Engineer: The target is a probable type II DNA modification enzyme from Vagococcus, possibly just one domain of it.

Target sequence: MMTKILENEWAYQKYFVMAHSQKEYLYIRQLFSTTNENLEEEFKEAILHAEQTPPTKGSLTNAYQHVWGYFKKCATSEEKEKFQALLNSLPLDEEDIRSFCQNLSIKYDKKYLLQSRILFPK

Starting minibinder, 66 residues: MKYTEEEKEEIIKEQLEWTAELLRKRVKNGDKIEEYGYPPNFKEGLAQALSDRLEDLELAFKAEDQ

Folding the sequences together gives this model.
């Protein structure tokens, strides 16, 4: 039986996992979409595996473009231009795009992102 | 509650359209979509990307409604 606790944990983890591996992200989605008596164990192992998988330009770009979706309607032209420049530099200087998106999440009060591991690890 | 159901539907529509545009732009720029971890067939990759985004949004809305 899947619990609200695991769903909330997945919401926290999902963009972090996507930044490391789209394959791992899809695997975890499959775990939640099927009946699985071992969901919690398999979920925890998948998170550990994602943590050990080096990000690539593709996985980082995919993850931060998904994050950008939350700012798209509220961001200024200048913020959009800066985001695109930071995105183009990936995988180099990921700290810069992370910091920028952290600041936008606070500026625009994006509560879902404020609770997301990719930007605000606990 | 931060969004009405009508606002959620509008956000979903916009975000799915934007997701499709991103995937098309990646291909137009010469990238192969499997480099982003999607199936190499464009139609299948698009379907997966839209499914991914829809689930993301549904989880985000559920979390904010709780």
């Amino acid at each position: 039986m899947m619990t609200k606790i695991l769903e909330n944990e997945w919401a926290y983890q999902k963009y972090f996992v996507m930044a490391h591996s789209q394959k791992e992200y899809l695997y975890i989605r499959q775990l939640f979409s099927t009946t699985n008596e071992n969901l919690e164990e398999e979920f925890k192992e998948a998170i550990l595996h994602a943590e050990q998988t080096p990000p690539t330009k593709g996985s980082l770009t995919n993850a931060y473009q998904h994050v950008w979706g939350y700012f798209k309607k509220c961001a200024t032209s200048e913020e959009k231009e800066k985001f695109q420049a930071l995105l183009n530099s990936l995988p180099l200087d990921e700290e810069d795009i992370r910091s920028f998106c952290q600041n936008l999440s606070i500026k625009y009060d994006k509560k879902y992102l404020l609770q997301s591991r990719i930007l605000f690890p606990k | 509650m931060k969004y009405t159901e009508e606002e959620k539907e509008e956000i979903i529509k916009e975000q799915l359209e934007w997701t499709a545009e991103l995937l098309r732009k990646r291909v137009k720029n010469g990238d192969k979509i499997e480099e982003y971890g999607y199936p190499p067939n464009f139609k299948e990759g698009l379907a997966q990307a839209l499914s991914d985004r829809l689930e993301d949004l549904e989880l985000a809305f559920k979390a904010e409604d709780q």

How does the binder sit?

Analyst: It lays two helices and their connecting loop against a mostly helical surface. In its first helix, Trp18 rests against target Gln65, Trp68, Gly69 and Lys72. Loop residues Tyr36 and Tyr38 cover the area around target Gly58, Thr61 and Asn62. In its second helix, Asp52, Glu55 and Asp56 pair with target Arg29 and Lys14. All structures and outcomes here are computed predictions, not measurements, and real binding may differ.

Engineer: Taking the start as our working design, is p.Glu14Met/p.Ser51Ala/p.Glu55Trp harmful or helpful to the complex?

Analyst: Harmful, by prediction. The substitutions remove the binder's salt bridges from Glu14 to target Lys72 and from Glu55 to target Arg29, plus Ser51's side-chain hydrogen bond to that arginine. The variant has no reliable placement, and the losses cannot be weighed separately.

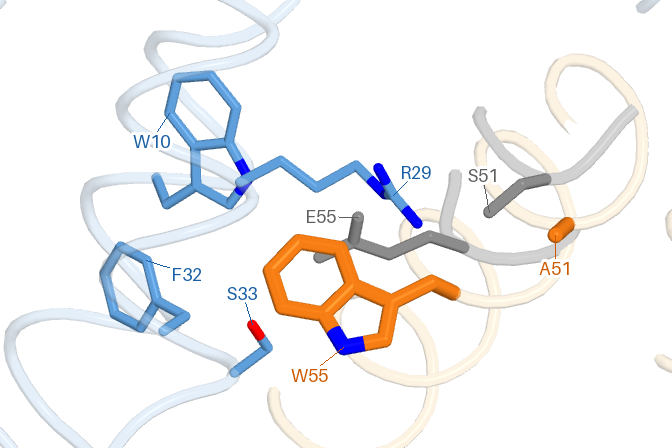
Binder p.Ser51Ala/p.Glu55Trp near target Arg29 and Phe32, with old side chains gray, new ones orange and target residues blue. Throughout, dashed lines are the polar contacts of just the one model drawn; only those that persist from model to model count as bonds in the text.

Engineer: With p.Glu35Ile/p.Tyr36Asn/p.Ala60Ser, should we expect the binder to improve?

Analyst: No, expect a decline. Binder Tyr36 lies over target Gly58 and Thr61, and Ala60 against target Tyr112, while Glu35 is peripheral. Smaller, polar asparagine may cover that patch poorly, but the variant's pose is too uncertain to tell.

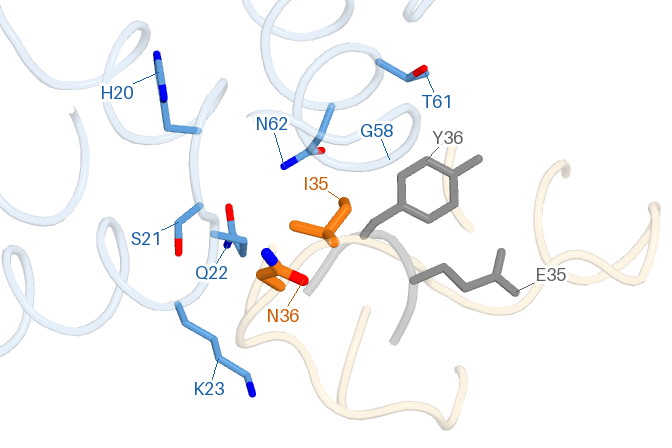
Binder p.Glu35Ile/p.Tyr36Asn, overlaid on the earlier pose, near target Gly58, Thr61 and Asn62.

Engineer: Does p.Arg26Leu/p.Tyr36His/p.Asp56Thr make the association less stable?

Analyst: Yes, much less stable in the prediction, with no dependable pose. Leucine cannot make binder Arg26's hydrogen bonds to target Asn62 and Gln65. Threonine lacks the charge of Asp56, which pairs with target Lys14 and hydrogen-bonds to target Tyr15 and Tyr25. The loop ring shrinks too, so blame is unresolved.

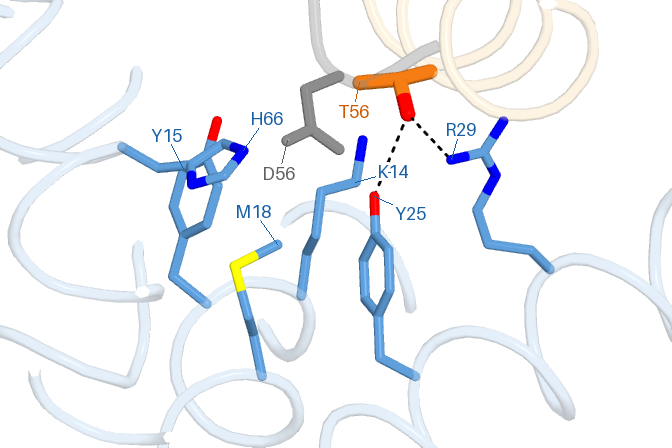
Binder p.Asp56Thr among target Lys14, Tyr15 and Tyr25.

Engineer: Is the p.Leu22Phe variant predicted to bind more strongly?

Analyst: No, more weakly. Binder Leu22 fits against target Gln65, and this substitution alone leaves the docking uncertain. A larger, rigid ring probably suits that space poorly.

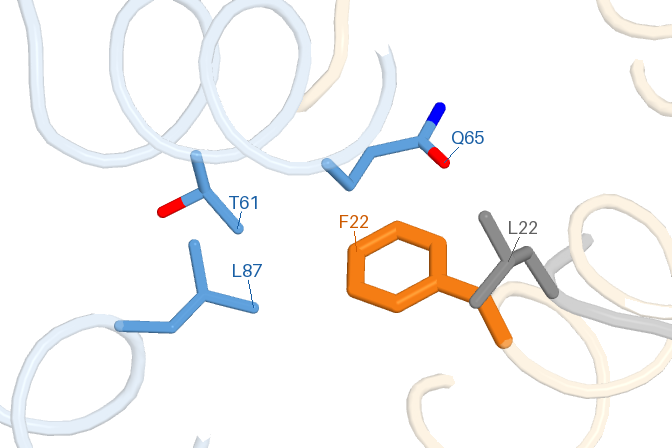
Binder p.Leu22Phe beside target Thr61 and Gln65.

Engineer: Is binding gained or reduced with p.Asp52Glu?

Analyst: Predicted binding is gained, and this becomes the working design. Binder Glu52 keeps the hydrogen bond to target Gln22 and contact with target Tyr25. It trades the salt bridge to target Arg29 for packing against that residue and target Leu26. The extra methylene seems to fill the site better while preserving a polar tip.

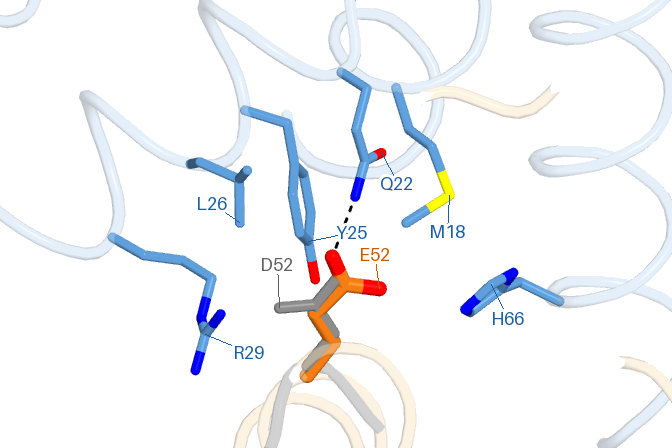
Binder p.Asp52Glu among target Gln22, Tyr25, Leu26 and Arg29.

Engineer: Compare p.Arg53Met/p.Glu55Trp/p.Ala63Met with the working design: which binds more tightly?

Analyst: The working design, by a wide predicted margin. Binder Arg53 hydrogen-bonds to target Tyr15 and the backbone of His66, which methionine's side chain cannot reproduce. Glu55's salt bridge to target Arg29 goes too, and position 63 grows beside target Tyr112. Any of these could explain why no clear pose emerges.

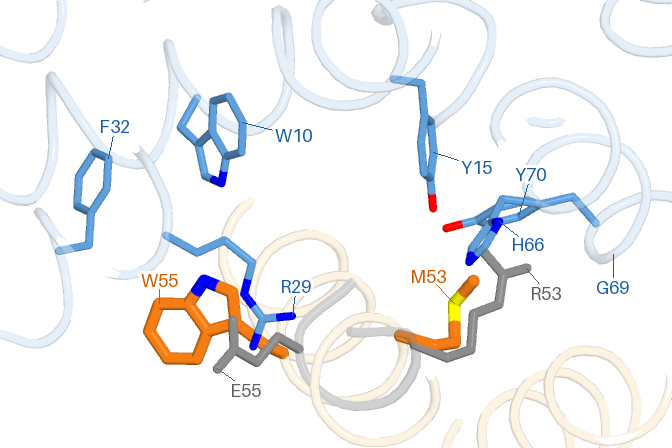
Binder p.Arg53Met/p.Glu55Trp near target Tyr15, Arg29 and His66.

Engineer: Does p.Tyr3Trp/p.Glu14Asp harm or help the complex?

Analyst: It is predicted to harm it. Neither ring at binder position 3 engages the target steadily. Glu14, now paired with target Lys73, gives way to an aspartate paired with target Lys72. The binder also loses Tyr36's contact with target Asn62 and its internal-looking link from Lys62 to target Glu7, so a shifted fit may be the cost.

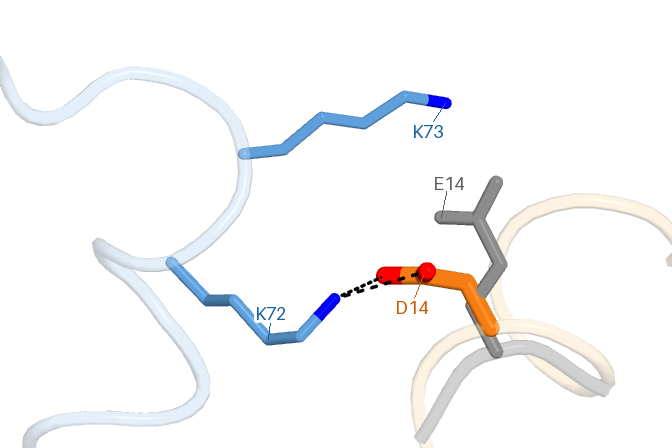
Binder p.Glu14Asp near target Lys72 and Lys73.

Engineer: Should we expect improvement from p.Glu10Gln/p.Ile33Leu/p.Glu35Asp?

Analyst: No, expect no meaningful change, so the working design stays. Binder positions 10 and 33 make no lasting target contact, and either acid at 35 only grazes target Gly58 and Ser59. Conservative changes at the margins appear tolerated.

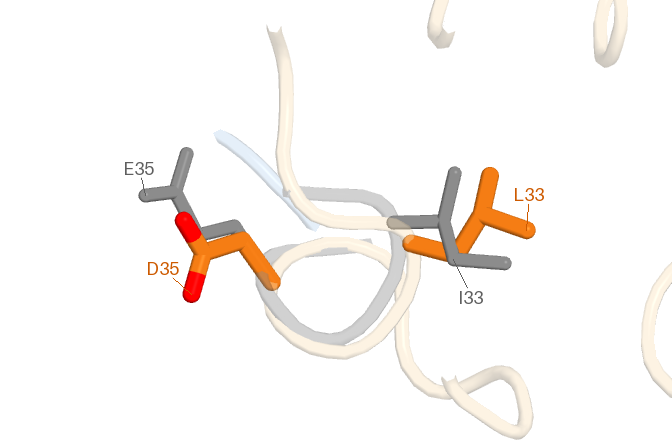
Binder p.Ile33Leu/p.Glu35Asp, with no target residue close enough to draw.

Engineer: Does p.Ser51Thr/p.Leu59Val destabilize the association?

Analyst: No, it is predicted to become far more stable, and both substitutions carry forward. Binder Thr51 loses serine's hydrogen bond to target Arg29, while Val59 retains leucine's contact with target Tyr112. Elsewhere, binder Tyr3 and Ile11 settle against target Lys73, Glu14 loses its salt bridge there, and Glu52 gains a hydrogen bond to target His66. The smaller valine may let the binder reseat, though its effect is not isolated.

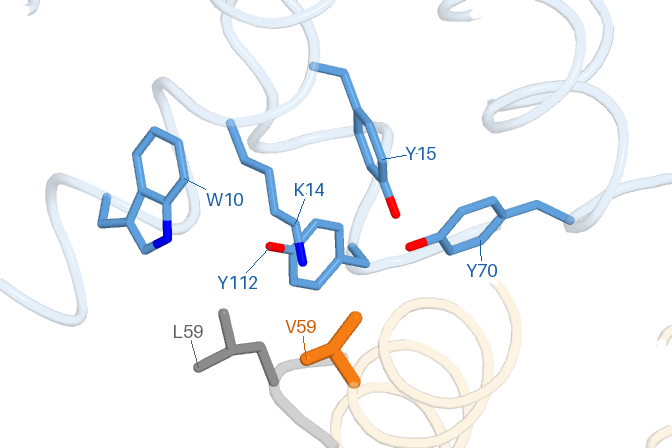
Binder p.Leu59Val near target Lys14, Tyr70 and Tyr112.

Engineer: Is p.Glu14Asp/p.Glu35Phe/p.Tyr36Val predicted to bind more strongly?

Analyst: No, far more weakly, and its placement is unclear. Binder Glu14 and Glu35 only skim the target, so losing Tyr36's broad ring over target Gly58 and Thr61 is a plausible cause, though unproven.

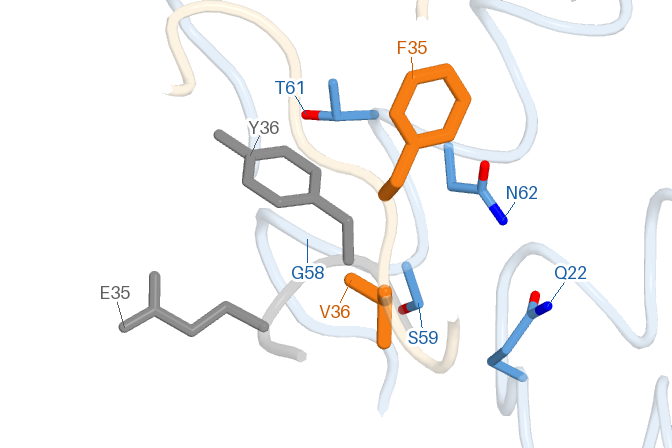
Binder p.Glu35Phe/p.Tyr36Val near target Gly58, Ser59 and Thr61.

Engineer: Do we gain or lose binding with p.Glu35Asp/p.Val59Phe?

Analyst: Predicted binding falls sharply. Binder Asp35 stays peripheral. Phe59 reaches target Ala11 and Lys14 as well as Tyr112, but binder Glu64 loses its packing against target Lys111. Since Asp35 appeared in a neutral design, the bulky ring is the likelier cause, perhaps propping the helix away despite its added contacts.

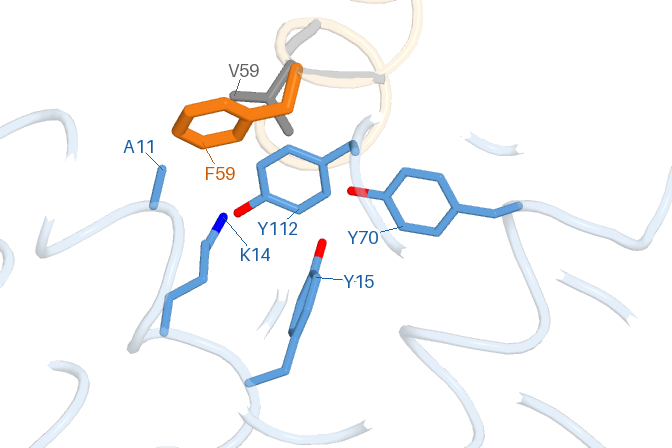
Binder p.Val59Phe among target Ala11, Lys14 and Tyr112.

Engineer: Which binds more tightly, p.Ala60Ser or the working design?

Analyst: The working design, by far, in the prediction. Binder Ala60 sits against target Tyr70. Serine touches target Tyr112 too, but binder Tyr3 and Ile11 leave target Lys73, and Glu52 loses its bond to target His66. A hydroxyl probably sits poorly against these rings and disturbs the wider fit.

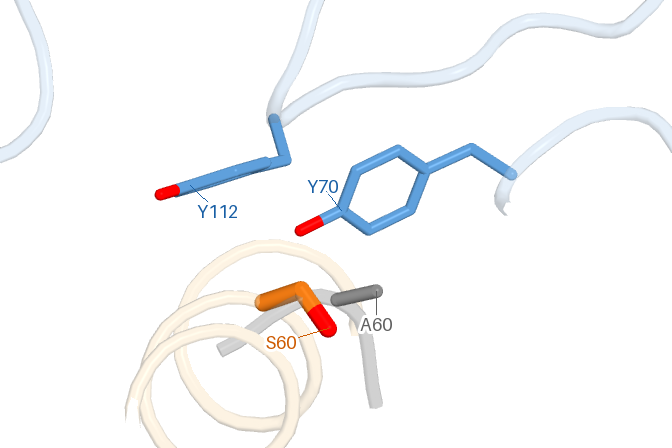
Binder p.Ala60Ser beside target Tyr70 and Tyr112.

Engineer: Is p.Glu55Phe harmful or helpful?

Analyst: It is predicted to be very harmful. The ring lies against target Arg29 but cannot replace binder Glu55's salt bridge, and the binder's loop tyrosines lose packing with target Thr61 and Asn62. This arginine appears to prefer an opposite charge to an aromatic neighbor.

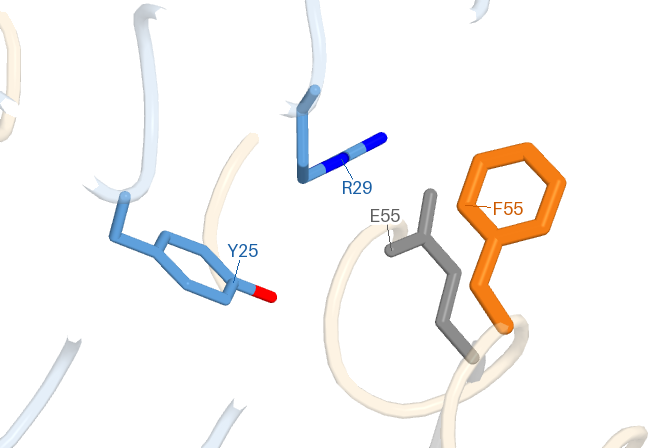
Binder p.Glu55Phe beside target Tyr25 and Arg29.

Engineer: Would p.Ile11Val/p.Gln15Glu/p.Arg53Leu improve the binder?

Analyst: No, expect a steep decline, with no trustworthy pose. Binder Gln15 hydrogen-bonds to the backbone of target Gly69, and glutamate lacks its amide donor. Valine also shortens Ile11's reach toward target Lys73, and leucine replaces Arg53, now only lightly engaged near target His66. Their shares remain unknown.

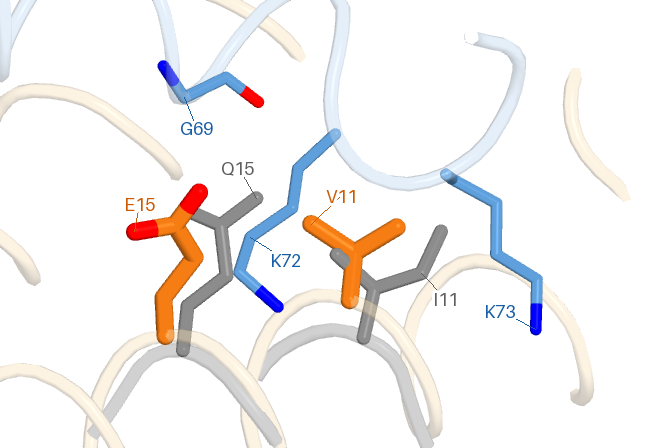
Binder p.Ile11Val/p.Gln15Glu, overlaid on the earlier pose, near target Gly69, Lys72 and Lys73.

Engineer: Does p.Tyr3Asp make the association less stable?

Analyst: Yes, far less stable by prediction. Binder Tyr3 leans against target Lys73, whereas aspartate finds no steady partner despite its complementary charge. Binder Glu64 also loses its hydrogen bond and packing with target Lys111. The ring may help hold the whole binder in position.

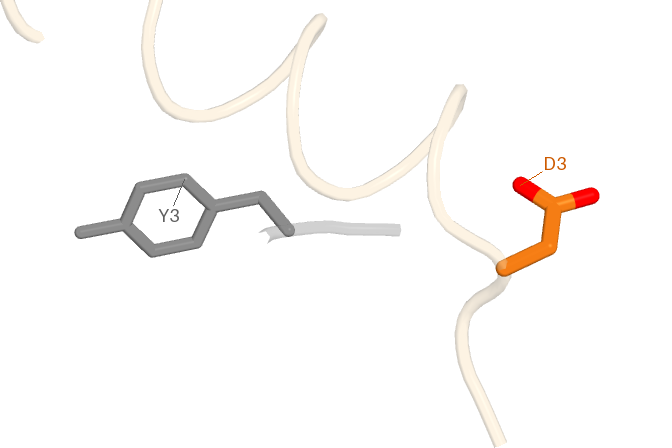
Binder p.Tyr3Asp, with the old binder overlaid on the new pose and no target residue close enough to draw.

Engineer: Is p.Gln15Glu/p.Tyr36His/p.Ala60Gly predicted to bind more strongly?

Analyst: No, much more weakly, and the docking is unresolved. The binder gives up its amide at target Gly69, its tyrosine over target Gly58 and Thr61, and its methyl against target Tyr70. Glycine may also loosen the helix, but no single cause stands out.

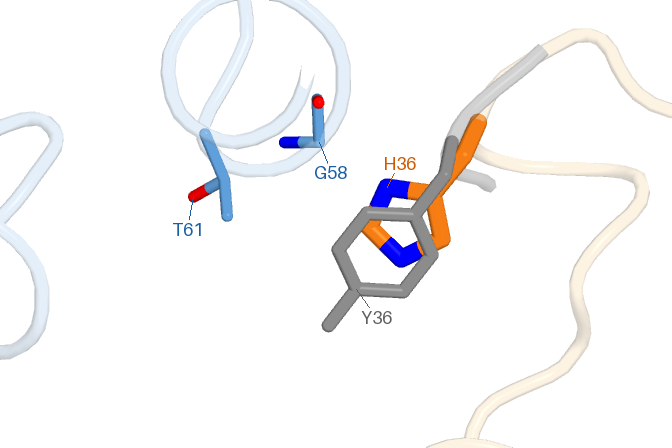
Binder p.Tyr36His, overlaid on the earlier pose, near target Gly58 and Thr61.

Engineer: Is binding gained or reduced with p.Arg26Lys/p.Glu35Asp/p.Thr51Ser?

Analyst: Gained, in the prediction, making this the working design. Binder Lys26 keeps the hydrogen bond to target Gln65, and Asp35 remains marginal. Restored Ser51 hydrogen-bonds to target Arg29 through side chain and backbone, and binder Glu55 gains a bond to target Tyr25. Those bonds may explain the gain, though no substitution earns sole credit. Doing well without Thr51 also points to Val59 behind the earlier improvement.

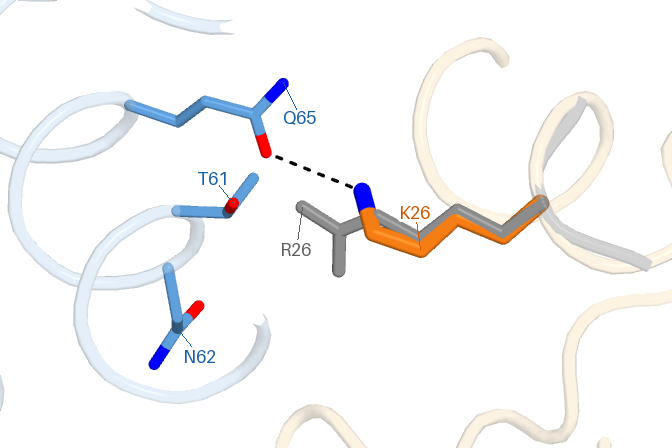
Binder p.Arg26Lys near target Thr61, Asn62 and Gln65.

Engineer: Between p.Gln15Arg/p.Glu52Asp and the working design, which binds more tightly?

Analyst: The working design is predicted to, by a large margin, and the variant has no convincing pose. Arginine may crowd binder Gln15's spot against target Gly69, while aspartate may be too short for Glu52's bonds to both target Gln22 and His66.

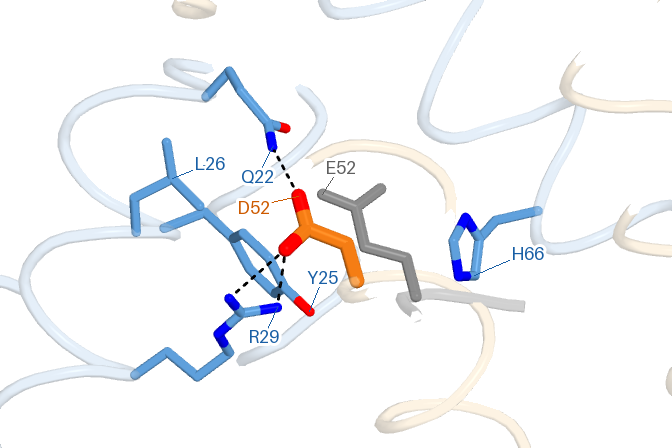
Binder p.Glu52Asp among target Gln22, Tyr25 and His66.

Engineer: Which design is best overall?

Analyst: The one carrying p.Arg26Lys/p.Glu35Asp/p.Asp52Glu/p.Leu59Val relative to the start. It is predicted to bind far better, with a confidently modelled interface.

Final sequence: MKYTEEEKEEIIKEQLEWTAELLRKKVKNGDKIEDYGYPPNFKEGLAQALSERLEDLEVAFKAEDQ

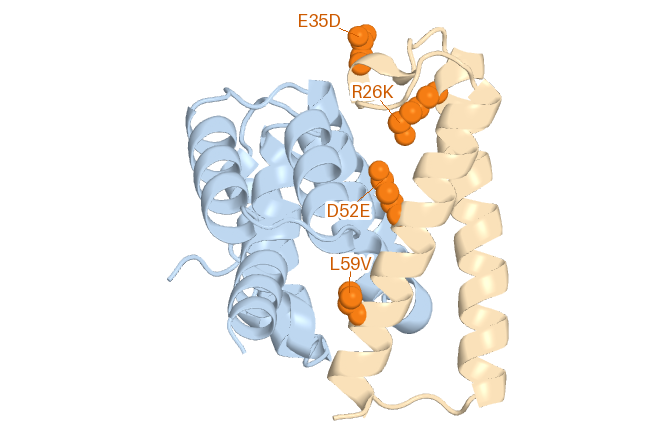
The final complex, with the target pale blue, the binder pale orange and side chains that differ from the start as orange spheres.

Engineer: What does this target want from a binder?

Analyst: Along the binder's second helix, the predictions favor glutamate at 52, reaching target Gln22 and His66, and an acid at 55 for target Arg29, with Ser51 alongside. Asp56 bonds to target Tyr15 and His66, and Glu64 pairs with target Lys111. Against target Tyr112 and Tyr70, they favor small nonpolar side chains, Val59 and Ala60.

Elsewhere, they favor binder Tyr3 and Ile11 against target Lys73, Gln15's amide at target Gly69, Leu22 and a hydrogen-bond donor at 26 by target Gln65, and Tyr36 over target Gly58 and Thr61. Support for positions 11, 15, 26, 36, 51 and 56 comes only from combined substitutions. Binder Trp18 and Tyr38 also carry the interface but are never varied.

The predictions argue against phenylalanine at binder positions 22 and 55, and probably 59, against serine at 60, and against aspartate at 3. Extra contacts from a larger side chain appear to be no bargain when the rest of the interface loses its fit.